# Designing a minibinder against mannose-6-phosphate isomerase

How do you cover exposed aromatic rings on a protein while also accommodating the charges and backbone groups around them? That is the problem at this site on mannose-6-phosphate isomerase from Actinomycetes, paired here with a 92-residue minibinder. All structures are computed, and each verdict comes from a prediction of the interface rather than an affinity measurement.

Target sequence: MLEFSERPWGTYQVLHSNAFSQVKEITVKAGARLSYQTHEKRAEHWFITQGPAIVTIDGVTKTLQMGDSVDIAVGVAHRMAAPETNGVTFIEVQTGTYFGEDDIVRLEDDFGRN

Starting binder: VSKKDRKLTIEVNFGGQNDIMEFFATGGEILRLELYTLKGEFVASDDEPKGLRAKDNVLTIIEKDPFDYEVDIDDEAKKKAKAFIKLLKADQ

In the starting model, binder F14, F67 and Y69 gather around target W9, while binder E70 and D68 pair backbone to backbone with target R33 and S35. Binder strand 5 and the helix meet the target loop carrying F111.

Below, residues belong to the binder unless marked as the target's. Each step modifies the running best, initially the starting design, and is compared with it. Replacements carry forward only where stated.

## Strands 5 to 7 and the adjoining loops

Step 1, V58L/Y69W/E70H, gives a large predicted loss. Beforehand, V58 only grazes target R33, Y69 rests on target P8 and W9, and E70 forms salt bridges with target R33 and R79. Histidine would give up that negative charge and tryptophan might crowd its neighbours, but the variant cannot be placed reliably and no single replacement can be blamed.

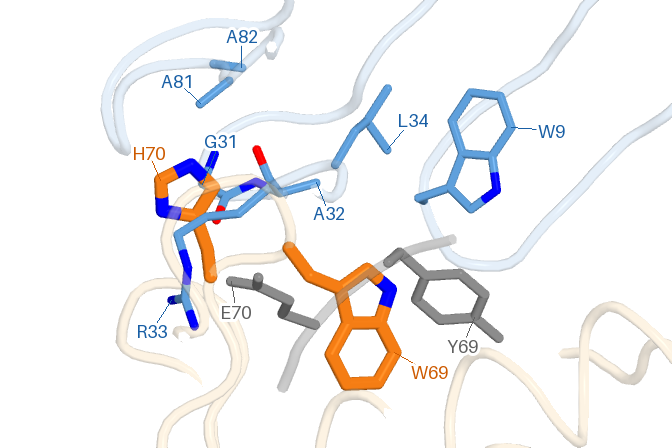
E70H and Y69W overlaid on the earlier pose, with old side chains gray, new ones orange, and target residues including W9, R33 and L34 blue. The close-ups each come from a single predicted structure, whose polar contacts are dashed; the discussion ignores those that don't recur across predictions.

In step 2, R53Y ranks about level with the running best. Arginine's salt bridges to target E108 and D110 give way to tyrosine packing against target E108, D109 and G112. The new packing may offset the lost charge pairs, or those pairs may contribute little.

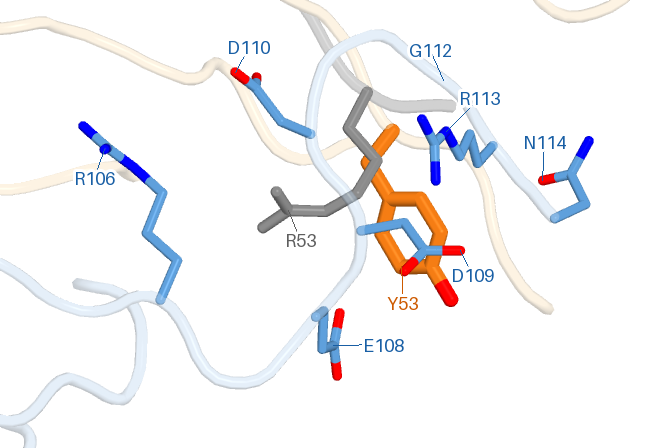
R53Y beside target E108, D109, D110 and G112.

Step 3, G15L/I62F/F67Y, is expected to enhance affinity and becomes the running best. L15 lies against target K29, G31 and A32, where glycine made little contact. F62 trades isoleucine's contact with target D110 for target R106, D109 and F111. Y67 keeps the ring contacts with target W9, I26 and L34 and adds a hydrogen bond to target E92. Both added burial and that bond could help, though this step cannot separate them.

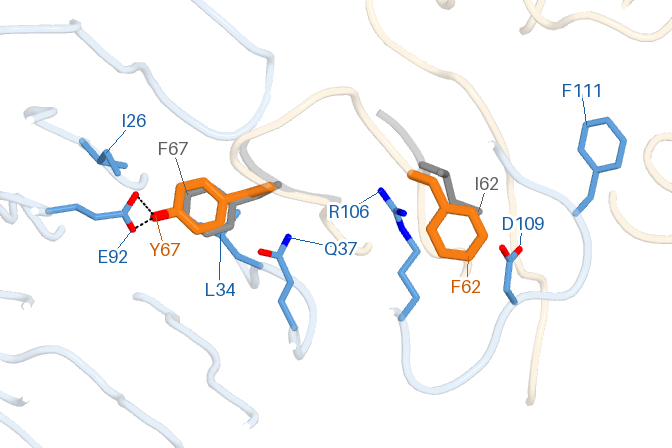
F67Y and I62F with target I26, L34, E92, R106 and F111.

Y67L, in step 4, ranks lower. Leucine touches target W9 and Y12 but loses target I26, L34 and E92. A shorter side chain without a ring probably fills this site less well.

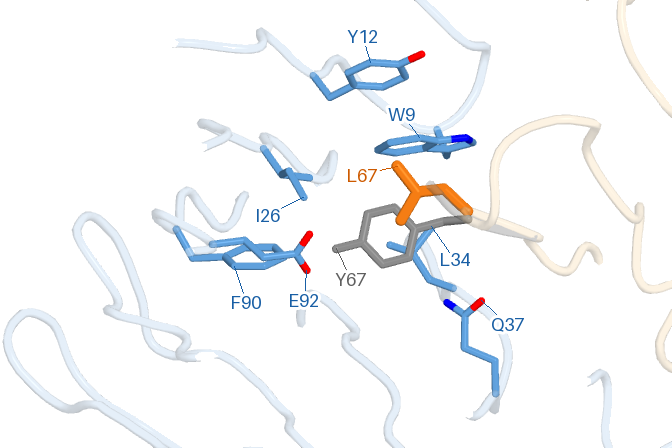
Y67L among target W9, Y12, I26, L34 and E92.

## Charged side chains around the interface

Step 5 introduces D46R, which is expected to reduce affinity. Aspartate sits against target P8. Arginine keeps that contact and hydrogen-bonds to the backbone of target E6, but it brings a positive charge close to target R7, which also loses contact with binder E48. Repulsion plausibly outweighs the new bond.

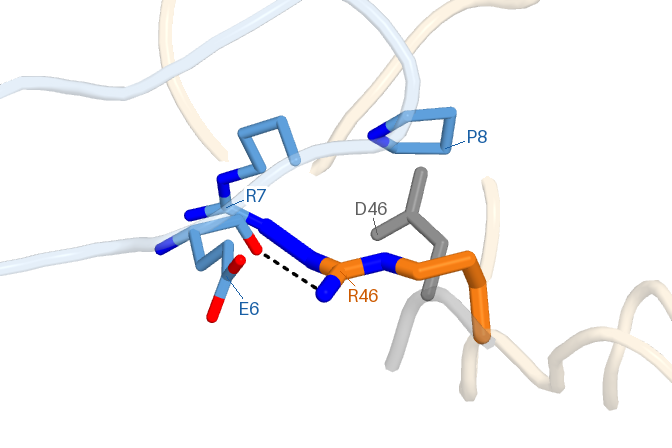
D46R next to target E6, R7 and P8.

With D68Y, step 6 ranks far lower. D68 combines a backbone hydrogen bond to target S35 with a salt bridge to target R106. The variant has no dependable modelled pose, so lost charge pairing and excess bulk are only likely explanations.

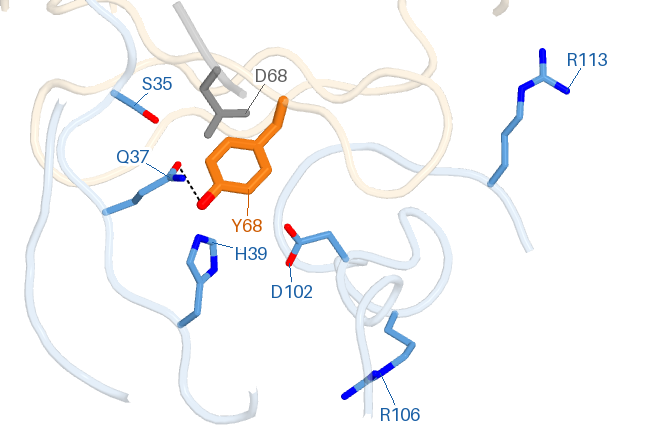
D68Y near target S35, Q37 and R106.

R53P in step 7 brings a large predicted loss. In the running best, R53 lies along target E108, D109 and D110 and hydrogen-bonds to the backbone of target E108. The proline variant's placement is uncertain. Since tyrosine was tolerated earlier, the likelier problem is proline itself, whose constrained ring and missing backbone NH suit strands poorly.

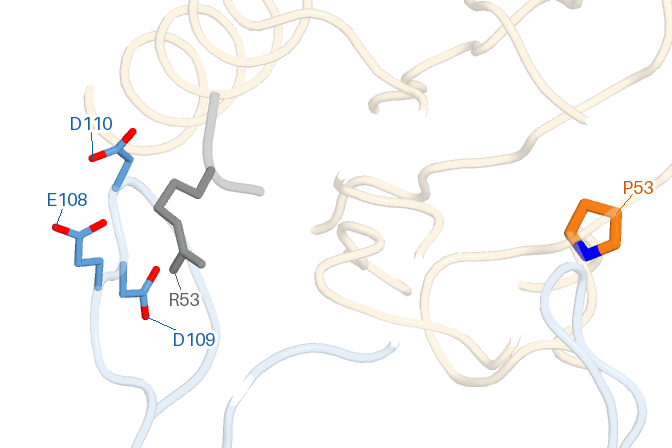
R53P overlaid on the earlier pose, with target E108, D109 and D110.

## Strand 1, strand 7 and nearby loops

Step 8 makes N13Y, and the result is expected to be a stronger binder, so it is carried forward. Asparagine has no persistent partner, whereas tyrosine packs against target E84 and hydrogen-bonds to it. Its longer reach appears to extend the interface.

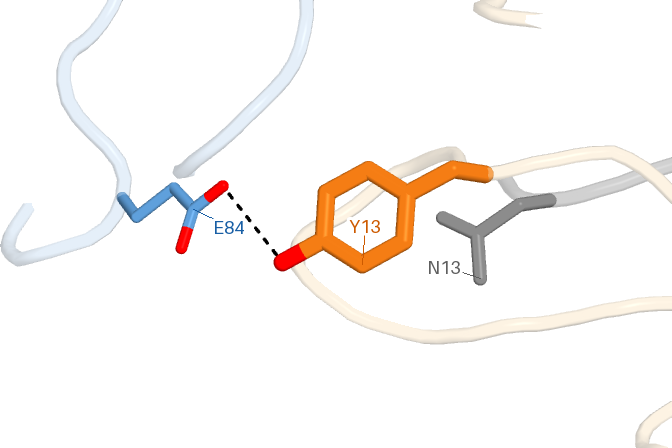
N13Y with target E84.

Step 9, F14A, is expected to reduce affinity sharply. Phenylalanine covers target P8, W9 and A32, while alanine maintains no contact. The ring probably matters because it shields this nonpolar patch from water.

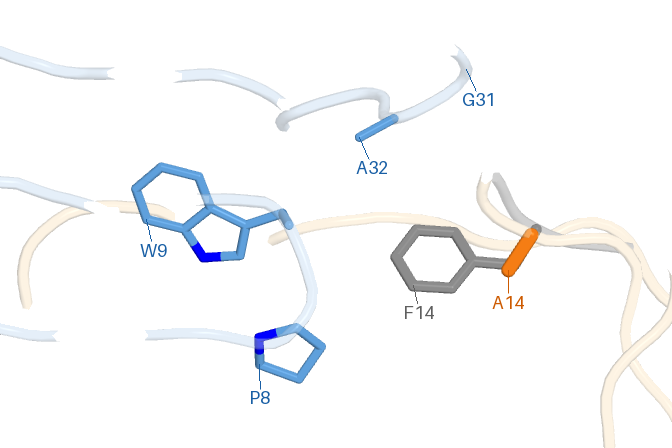
F14A facing target P8, W9, G31 and A32.

D65S/Y69F/Q92N ranks lower in step 10. S65 removes a negative charge near target E3 and E101 and swaps a hydrogen bond to target Y12 for one to target R7. F69 keeps target P8 and W9 but loses target L34, and N92 scarcely reaches target F111, which glutamine contacted. Thinner packing may explain the result, but the individual effects are unresolved.

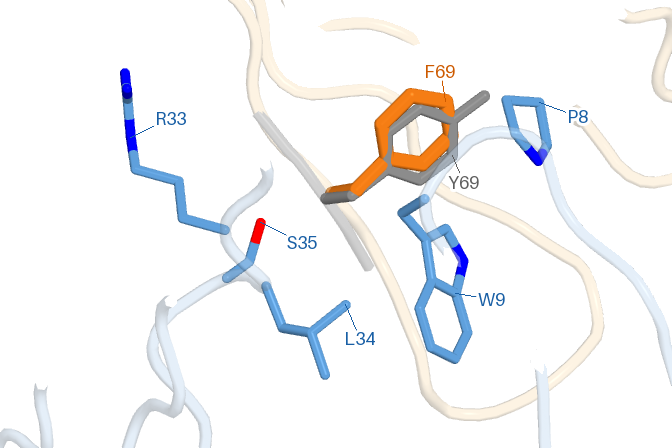
Y69F with target P8, W9 and L34.

Step 11 tries V71Y, a large predicted loss. Valine only brushes target R33, and the variant yields no trustworthy pose, so the contacts do not explain this. Tyrosine might disturb the binder's own packing around strand 7.

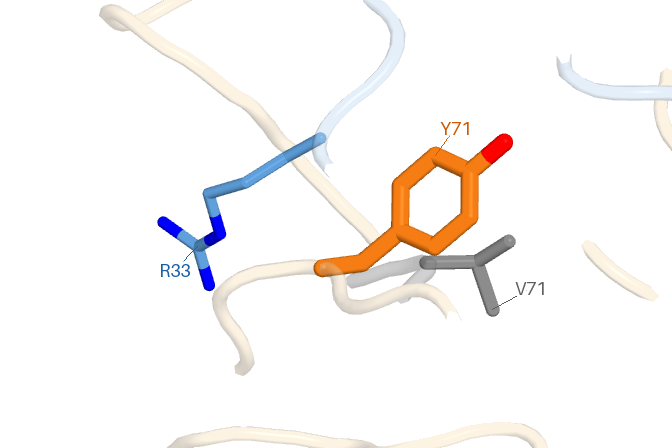
V71Y beside target R33.

The L15S variant of step 12 is expected to be a much weaker binder. Serine hydrogen-bonds to the backbone of target A30, but leucine's packing against target K29 and A32 disappears, as do Y13's contacts with target E84. Leucine seems both to bury surface and to help position its neighbour.

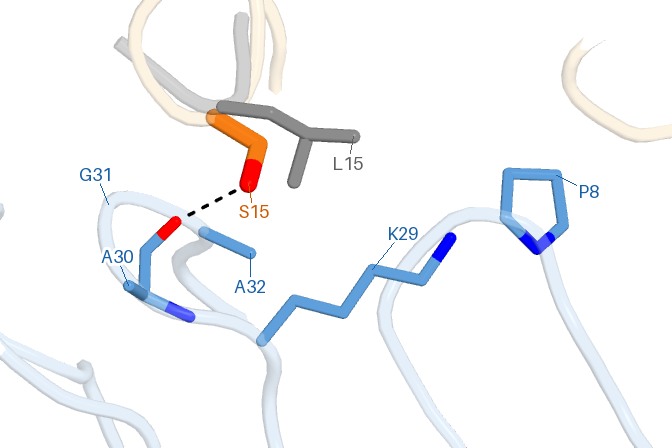
L15S near target K29, A30, G31 and A32.

## Around target F111 and R33

Step 13, K89E, is a predicted loss. Both side chains touch target F111, although Q92 loses that contact and E70 no longer packs against target S35. Glutamate may be unwelcome beside the acidic target loop containing D110, but the contacts show no direct repulsion.

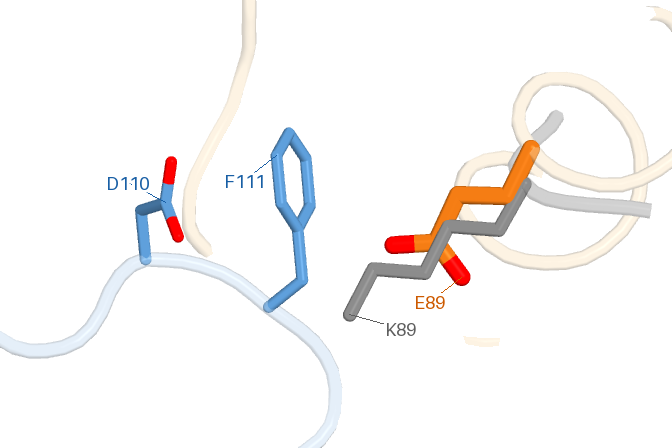
K89E with target D110 and F111.

In step 14, F62K ranks lower. Phenylalanine, at this stage resting on target F111, gives way to a lysine that hydrogen-bonds to that residue's backbone, touches target R106 and forms a salt bridge with target D109. Y13, F14 and Y69 each lose some packing. The polar gains apparently fail to replace the ring.

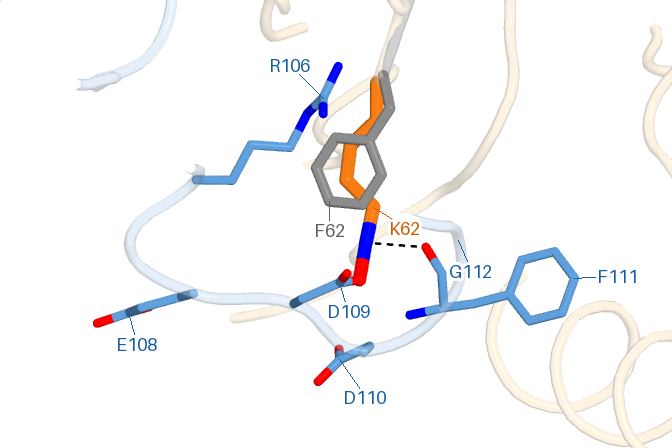
F62K among target R106, D109 and F111.

D72Q, step 15, is expected to reduce affinity. Aspartate's salt bridge with target R33 vanishes, glutamine finds no lasting partner, and E70 stops packing against the same arginine. This suggests that the charge matters and polarity alone is insufficient.

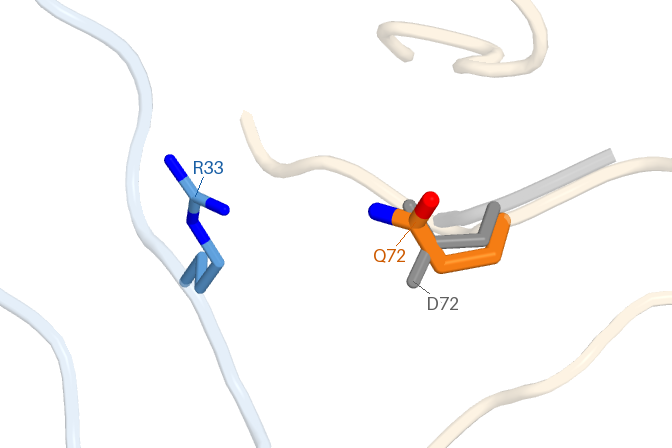
D72Q next to target R33.

Step 16, F62Q, ranks far lower. Glutamine gives up the contact with target F111 and holds no other, the binder shifts, and Y13 separates from target E84. Lysine's compensating contacts may be why it fared less badly, and both results suggest that the ring helps seat the binder.

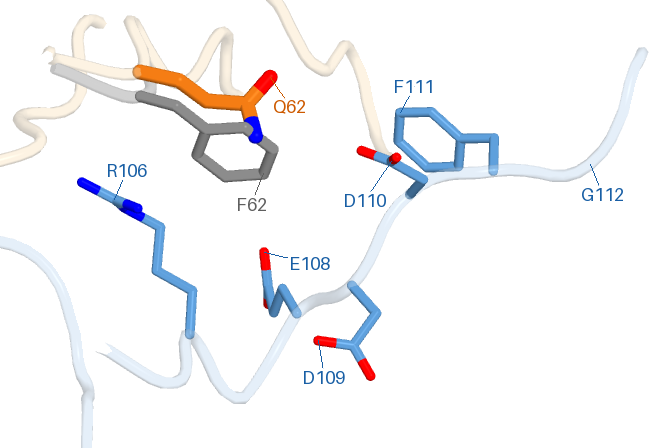
F62Q with target R106, D109, D110 and F111.

## The loop before strand 7 and outlying positions

Step 17 combines S45E/Y67S/L88F, for a large predicted loss. Beforehand, S45 skims target P8 and L88 meets target F111. Y67 nestles among target W9, Y12, I26 and L34, hydrogen-bonding to target K24 and E92. Removing that ring is a reasonable suspect given Y67L, but with simultaneous replacements and no reliable pose, the cause stays open.

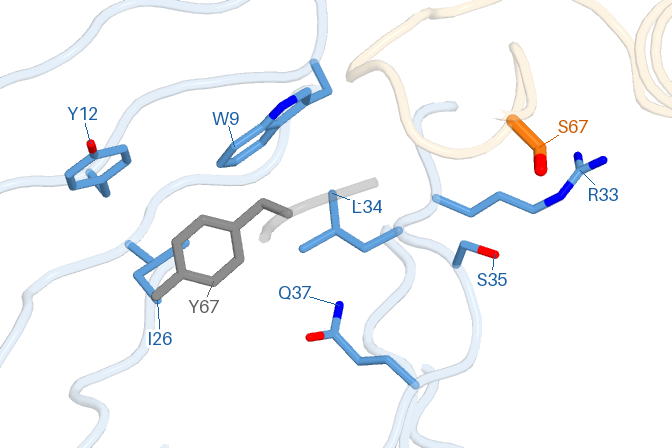
Y67S overlaid on the earlier pose, with target W9, Y12, I26 and L34.

Step 18, P66D, gives a predicted gain and is kept. Aspartate retains proline's backbone hydrogen bond to target Q37, adds a salt bridge to target R42 and packs against target E101 and I104. The new charge pair is the likely benefit. Y67 loses its hydrogen bond to target E92, so that bond appears dispensable.

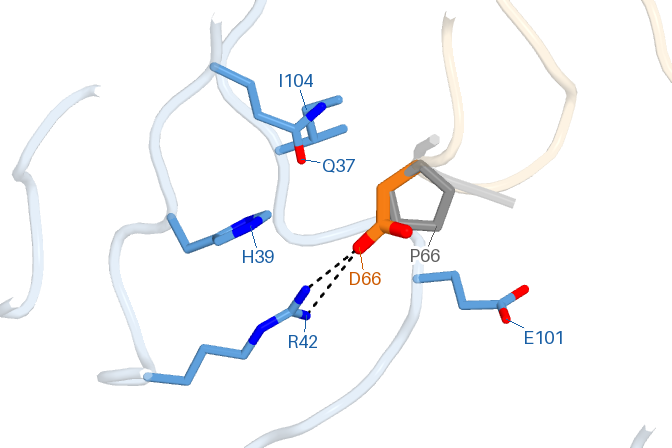
P66D among target Q37, R42, E101 and I104.

## The whole interface

The overall best design carries N13Y/G15L/I62F/P66D/F67Y. It ranks far higher than the start, and its interface is predicted with confidence.

Final binder: VSKKDRKLTIEVYFLGQNDIMEFFATGGEILRLELYTLKGEFVASDDEPKGLRAKDNVLTIFEKDDYDYEVDIDDEAKKKAKAFIKLLKADQ

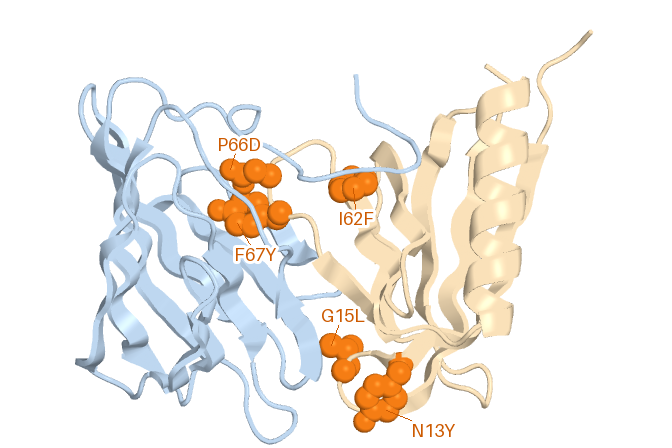
The final complex, with the target pale blue, the binder pale orange and side chains that differ from the start as orange spheres.

The predictions favor substantial side chains over the target's nonpolar surfaces: aromatic F14 and Y67 around target W9, leucine at 15 against target K29 and A32, and phenylalanine at 62 along the target loop from R106 to F111. Tyrosine at 13 extends the interface to target E84. Y69 also contacts the patch around target W9, though it was never varied alone.

They also favor acids facing the target's arginines: D66 with target R42, D68 with target R106, and D72 with target R33. E70 fits this pattern, without a test of its own. Position 53 is more permissive, accepting arginine or tyrosine in the starting design.

The modelled losses argue against shrinking 14 or 67, polar replacements at 15 or 62, proline at 53, tyrosine at 68 or 71, positive charge at 46 and negative charge at 89. On this surface, a new hydrogen bond or salt bridge is not expected to pay off when it costs good nonpolar packing.